# Shaping a minibinder for an amino acid transporter

A tyrosine sits on a loop of the target, an amino acid transporter from Actinomycetes, with a glycine on one side and an aspartate on the other. It belongs to a site made largely of loops, where aromatic, aliphatic and charged side chains face a 71-residue minibinder.

Target sequence: MLPIGEMLRVLNALEAAGCEVWVAGGWGIDVLIGRVTREHHDLDLLHRAEQEPLVIGELESSGYAERPGAVPGRPARFVMTDGRGHELDLHPLHIAGDGSAVQHLDDRGAAFHYPAAAFVTGTIEGVRVRCLSVDQQVAFHQGYDPRDRDLRDMASLRAAFGVTTHF

Starting binder: MERHIIIARNPEANLLWVLISEEGEGRLYTFDVDDEGRLTLRDEQRVDPEKARRYIIMMGSPNVEEFTEER

Every structure and every verdict on binding here is a computed prediction, with nothing measured.

## 1. A13L, K51E and S61G

Q: Binder loop residue Ala13 rests against target Ala110, helix residue Lys51 pairs with target Glu87, and loop residue Ser61 hydrogen-bonds to the target backbone at Ala139 and Gln142. What happens when all three change?

A: A predicted loss follows, and the starting design remains the running best. No reliable pose emerges. Putting an acid beside Glu87 may hurt, but the three effects cannot be separated.

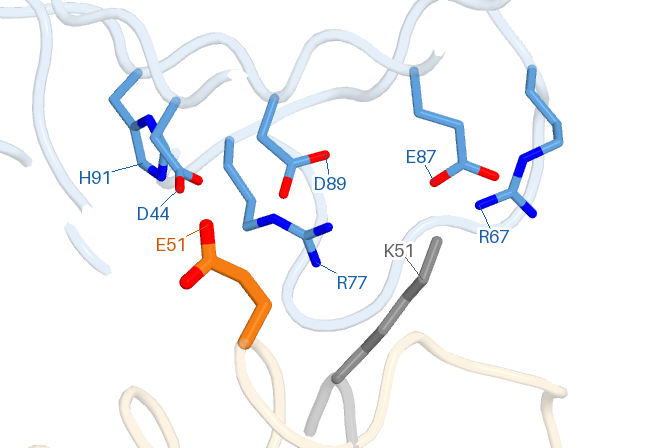
K51E, with the old side chain gray, the new one orange, and target residues including Asp44, Glu87 and Asp89 blue. Here and below, any dashes link polar atoms that lie close in one sampled model; the text follows the consensus of the predictions, so the two can differ.

## 2. R46P

Q: Arg46, on the binder's fourth strand, has no lasting contact with the target. Does proline make a difference?

A: The prediction is about level, so the mutation is set aside. Pro46 grazes target Val71, and binder Arg54 loses its salt bridge to target Asp89. The arginine at 46 seems dispensable.

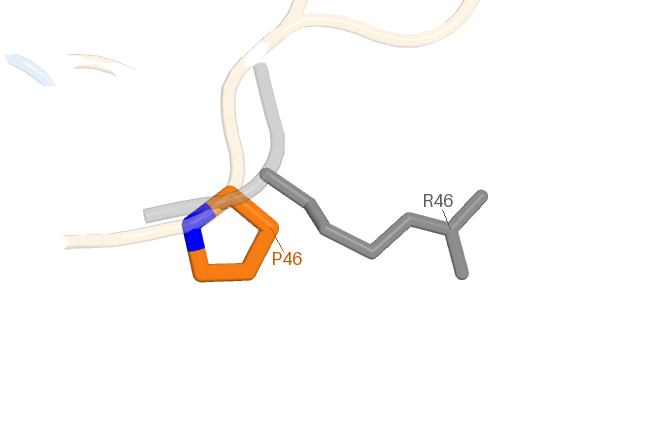
R46P, with no target residue near enough to draw.

## 3. R42A

Q: On the same strand, Arg42 forms a salt bridge with target Asp106 but lies near the like-charged target Arg108. How does alanine fare?

A: This candidate shows a predicted loss and cannot be placed with confidence. Pairing with Asp106 probably outweighs any repulsion from Arg108.

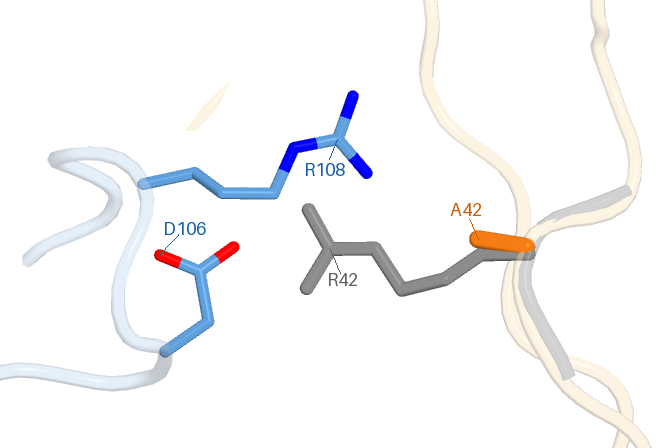
R42A laid onto the earlier design's pose, beside target Asp106 and Arg108.

## 4. V47A

Q: Val47, also on the fourth strand, leans on target Val71. What does trimming it to alanine do?

A: It brings a large predicted gain and a new running best. Ala47 still meets Val71, and binder Leu28 now reaches target Pro72. The smaller side chain may let the sheet settle closer to this target loop.

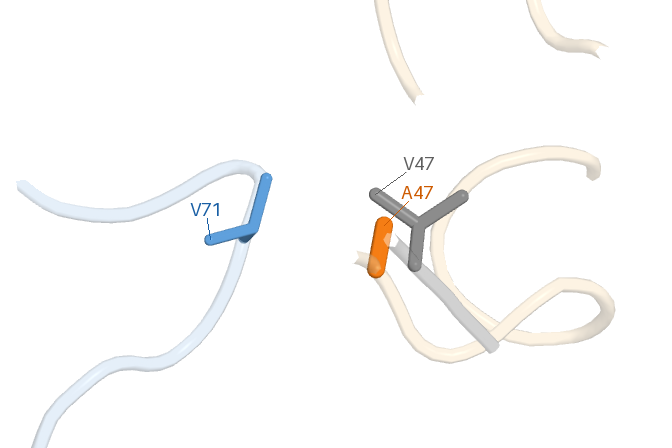
V47A beside target Val71.

## 5. K51H, R53W and Y55F

Q: In the binder helix, Lys51 pairs with target Asp42 and Glu87, Arg53 bonds to the backbone of target Asp145 and lies against Arg147, and Tyr55 touches target Pro72, Ala76 and Arg77. What comes of replacing them together?

A: The predicted loss is large, with no dependable pose. Giving up the salt bridges or adding a bulky tryptophan could be responsible, though no mutation is isolated here.

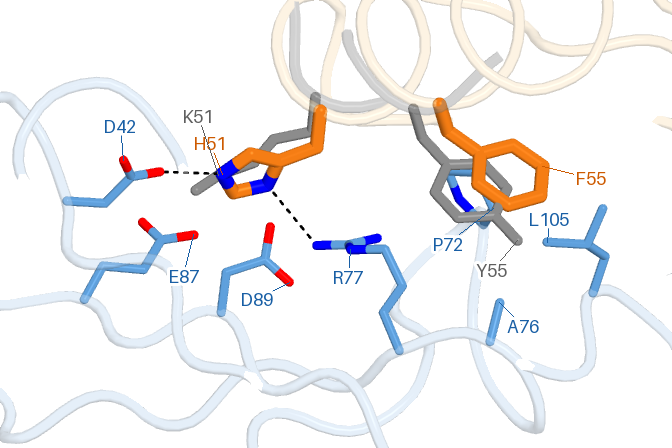
K51H and Y55F among target residues including Asp42, Pro72, Arg77 and Glu87.

## 6. I57F

Q: Binder helix residue Ile57 sits against the target's loop tyrosine, Tyr144. How does an aromatic partner compare?

A: Phenylalanine causes a large predicted loss and leaves the binder's placement uncertain. Two rings can stack, but only with suitable room and orientation, which this spot may lack.

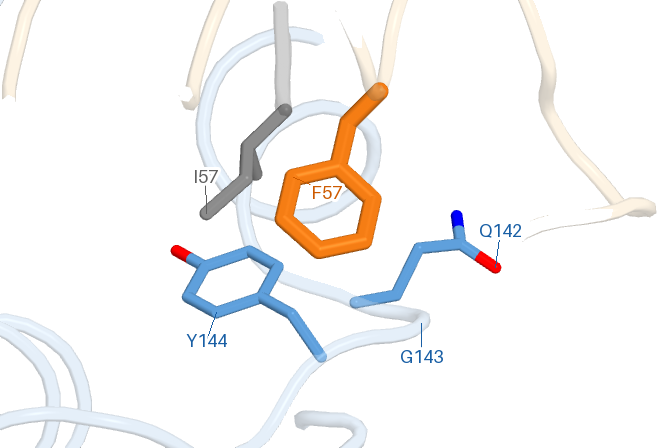
I57F near target Gln142, Gly143 and Tyr144.

## 7. L15V

Q: From the binder's second strand, Leu15 touches target Leu105 and Ala110. What if it becomes valine?

A: The result is a predicted loss. Val15 makes no stable target contact, suggesting that a side chain one carbon shorter cannot span the gap.

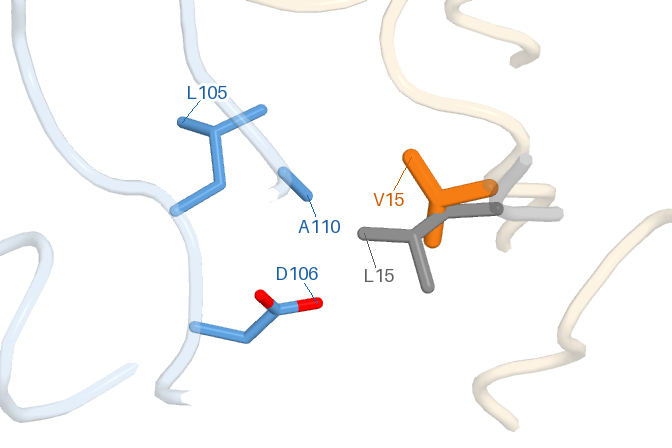
L15V with target Leu105, Asp106 and Ala110.

## 8. Y55F

Q: Binder Tyr55 nestles among target Pro72, Ala76 and Arg77. What happens when removing its hydroxyl is the only change?

A: A predicted gain makes this the running best, now carrying V47A and Y55F. Phe55 keeps the same three partners, so a plain ring probably suits their largely nonpolar surfaces better. Candidate 5's loss therefore likely involves its other mutations.

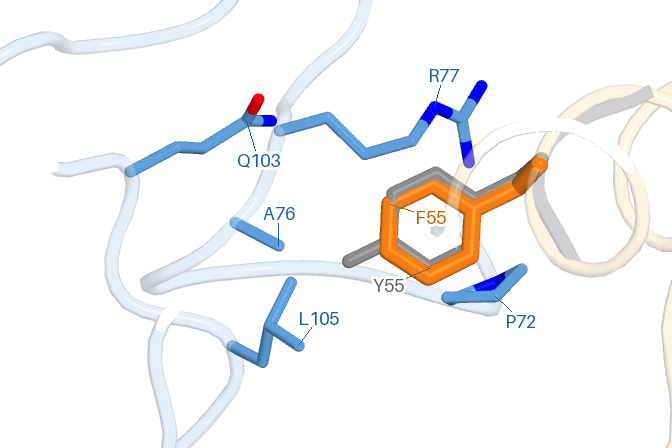
Y55F among target Pro72, Ala76, Arg77, Gln103 and Leu105.

## 9. R42D, E50D and E66S

Q: Binder Arg42 pairs with target Asp106, helix residue Glu50 pairs with target Arg147, and Glu66 on the fifth strand bonds to the backbone of target Asp145. Where does rearranging these charges lead?

A: It leads to a large predicted loss. Asp42 of the binder pairs with target Arg108, Asp50 pairs with target Arg149, and Ser66 keeps the backbone bond while touching target Tyr144. However, the pose shifts, and binder Ala13 and Leu15 lose their hold on the target's Leu105 and Ala110 patch. The new salt bridges apparently fail to compensate.

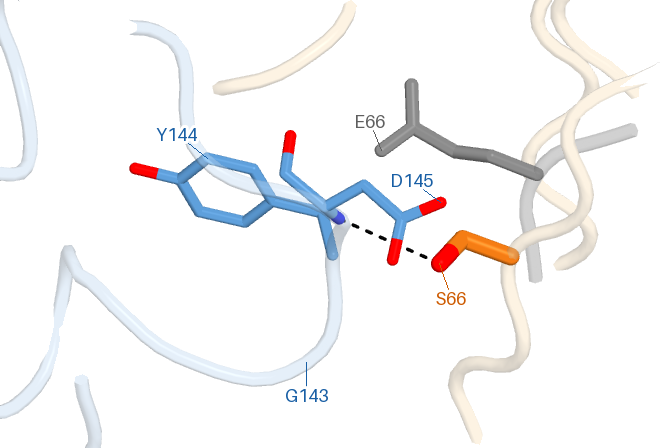
E66S beside target Gly143, Tyr144 and Asp145.

## 10. M59D

Q: Met59 in the binder helix contacts target Leu105, Phe112 and Phe140. What does aspartate do here?

A: A large predicted loss results, without a trustworthy pose. The likely cost is stripping water from a charge among hydrophobic groups, while also surrendering methionine's flexible packing.

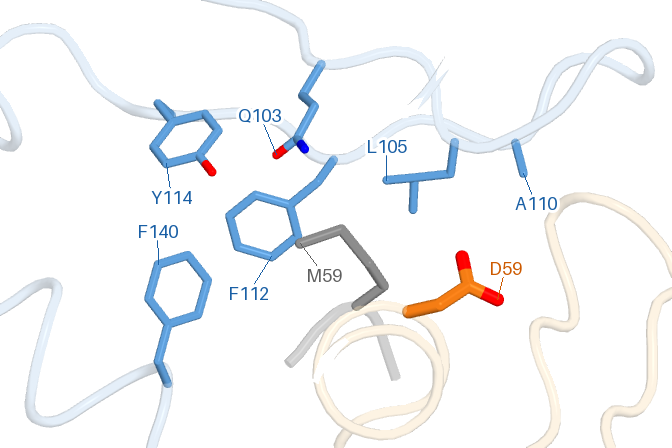
M59D with target residues including Leu105, Phe112 and Phe140.

## 11. P11E

Q: Binder loop residue Pro11 has no consistent target partner. Does glutamate change the picture?

A: There is no clear predicted gain or loss, and the running best stands. Glu11 finds no partner either, which may explain the indifference despite small contact changes elsewhere.

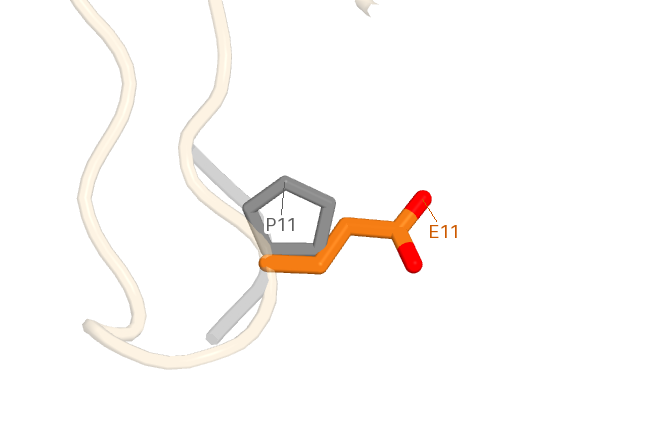
P11E, with no target residue within drawing range.

## 12. S61P

Q: Just past the binder helix, Ser61 bonds to the backbone of target Ala139 and Gln142. How is proline received?

A: Poorly, with a large predicted loss. Pro61 touches Gln142 but makes neither bond, while binder Pro62 leaves Gln142 and Leu15 leaves target Leu105. The rigid ring may distort the binder loop.

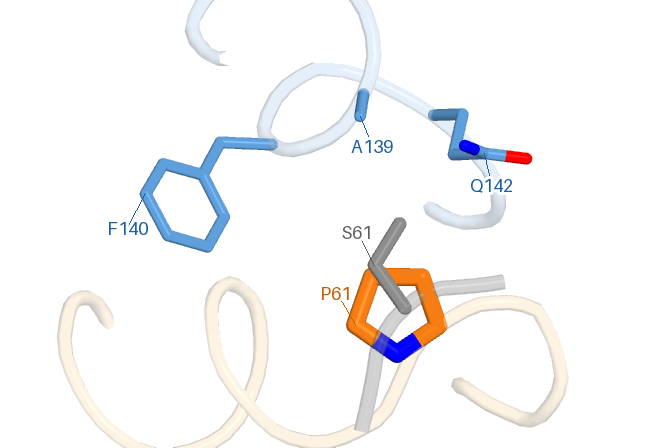
S61P near target Ala139, Phe140 and Gln142.

## 13. E66L

Q: Binder Glu66 bonds to the backbone of target Asp145, although both residues are negatively charged. What follows from an uncharged leucine?

A: The swap gives a predicted loss. Leu66 rests on Asp145 without the hydrogen bond, which seems to matter more than relief from repulsion.

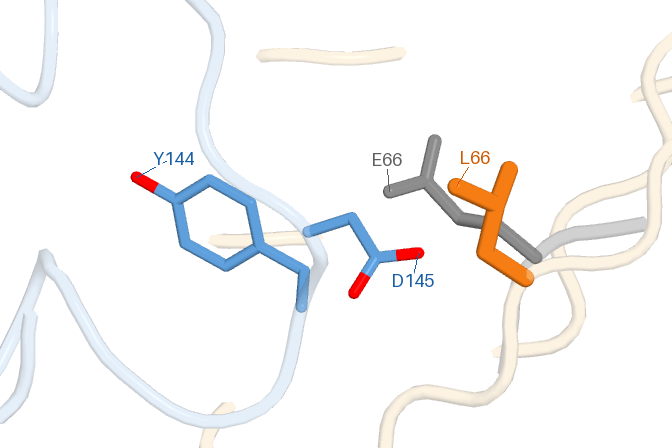
E66L beside target Tyr144 and Asp145.

## 14. E12Q, R46P and S61A

Q: Binder loop residue Glu12 brushes target His113, Arg46 now skims target Val71, and Ser61 holds its two backbone bonds. How does this trio of mutations turn out?

A: It yields a predicted gain, and all three join the running best. Gln12 bonds to the backbone of target Ala111, Pro46 still skims Val71, and Ala61 lies against target Gln142. Binder Asn10, Pro11 and Asn14 gain contacts with target Leu105, Phe112 and Ala110 respectively, while Ala13 loses its own. Better seating of that loop is a plausible cause, but no single mutation can take the credit.

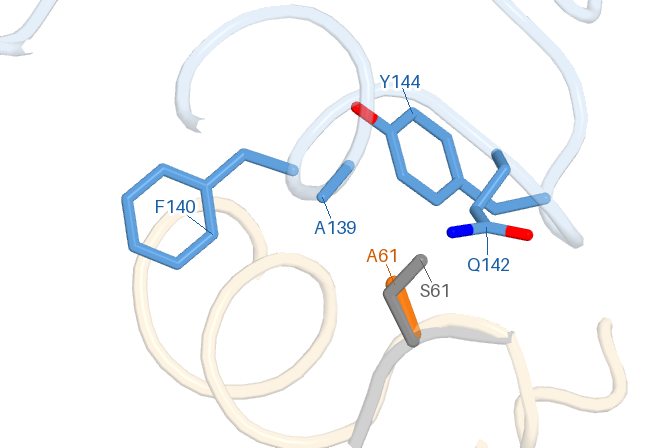
S61A with target Ala139, Phe140, Gln142 and Tyr144.

## 15. R54L

Q: Binder helix residue Arg54 pairs with target aspartates in the starting design but has no persistent contact in the running best. What does leucine bring?

A: It brings a predicted loss. Leu54 also lacks a partner, and binder residues 10 to 12 lose newly made contacts. Nothing at position 54 itself explains this result.

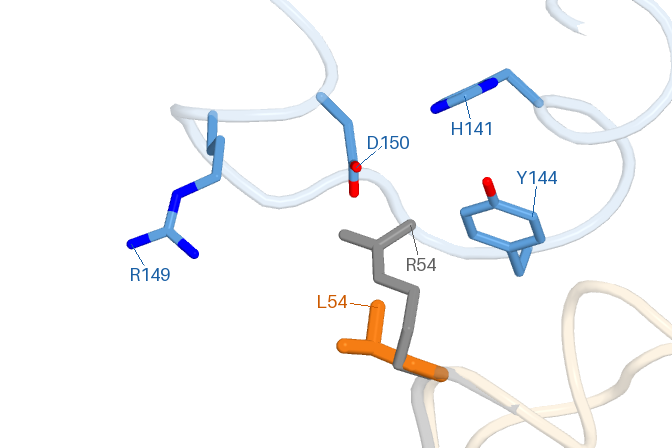
R54L with target His141, Tyr144, Arg149 and Asp150.

## 16. I6V, K51S and A61L

Q: Ile6 on the binder's first strand has no regular target contact, Lys51 pairs with target Asp42 and Glu87, and Ala61 touches target Gln142. What is the combined effect of changing them?

A: This candidate suffers a large predicted loss. Val6 remains uninvolved, Ser51 trades the salt bridges for a hydrogen bond to target Arg77, and Leu61 reaches target Phe140 as well as Gln142. Contacts around binder Gln12 also rearrange. Lost charge at 51 or extra bulk at 61 could be to blame.

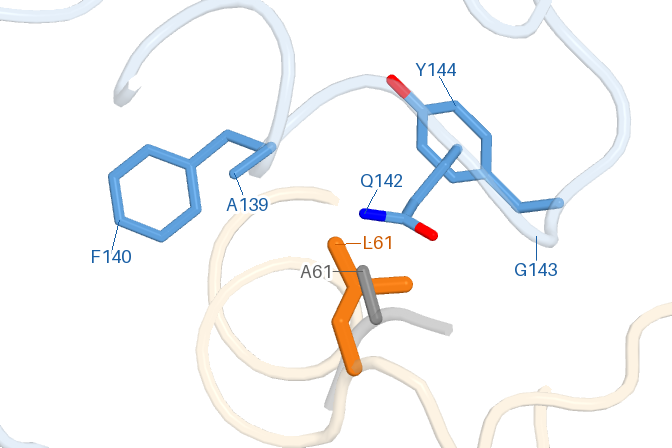
A61L among target residues including Phe140, Gln142 and Tyr144.

## The resulting design

Candidate 14 is the best overall, a large predicted gain over the start with a confidently modelled interface. It carries E12Q, R46P, V47A, Y55F and S61A.

Final binder: MERHIIIARNPQANLLWVLISEEGEGRLYTFDVDDEGRLTLRDEQPADPEKARRFIIMMGAPNVEEFTEER

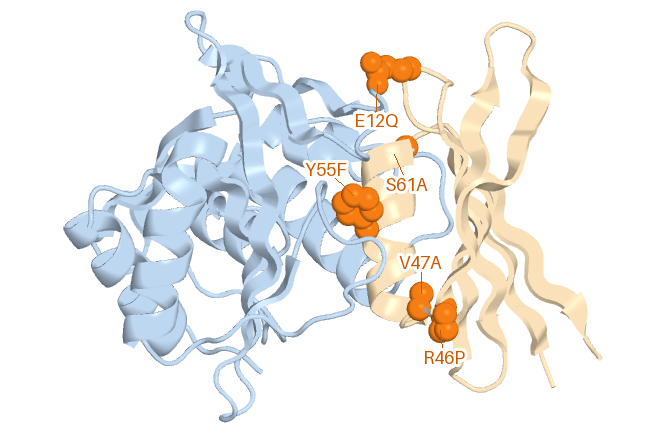
The final complex, with the target pale blue, the binder pale orange, and side chains that differ from the start as orange spheres.

## What this target wants

The predictions favor hydrophobic side chains of well-matched size. These are methionine at binder position 59 for target Leu105, Phe112 and Phe140, phenylalanine at 55 beside target Pro72, isoleucine at 57 against target Tyr144, leucine at 15 to reach target Leu105, and a small alanine at 47 against target Val71.

Around that core, they favor binder Arg42 opposite target Asp106 and a hydrogen-bonding residue at 66. Binder Lys51 facing the target's acids, Gln12 and Ala61 also look suitable, though that evidence comes only from combined mutations.

The predictions argue against a negative charge at 59, an aromatic ring at 57, a shorter side chain at 15, proline at 61 and leucine in place of Arg54.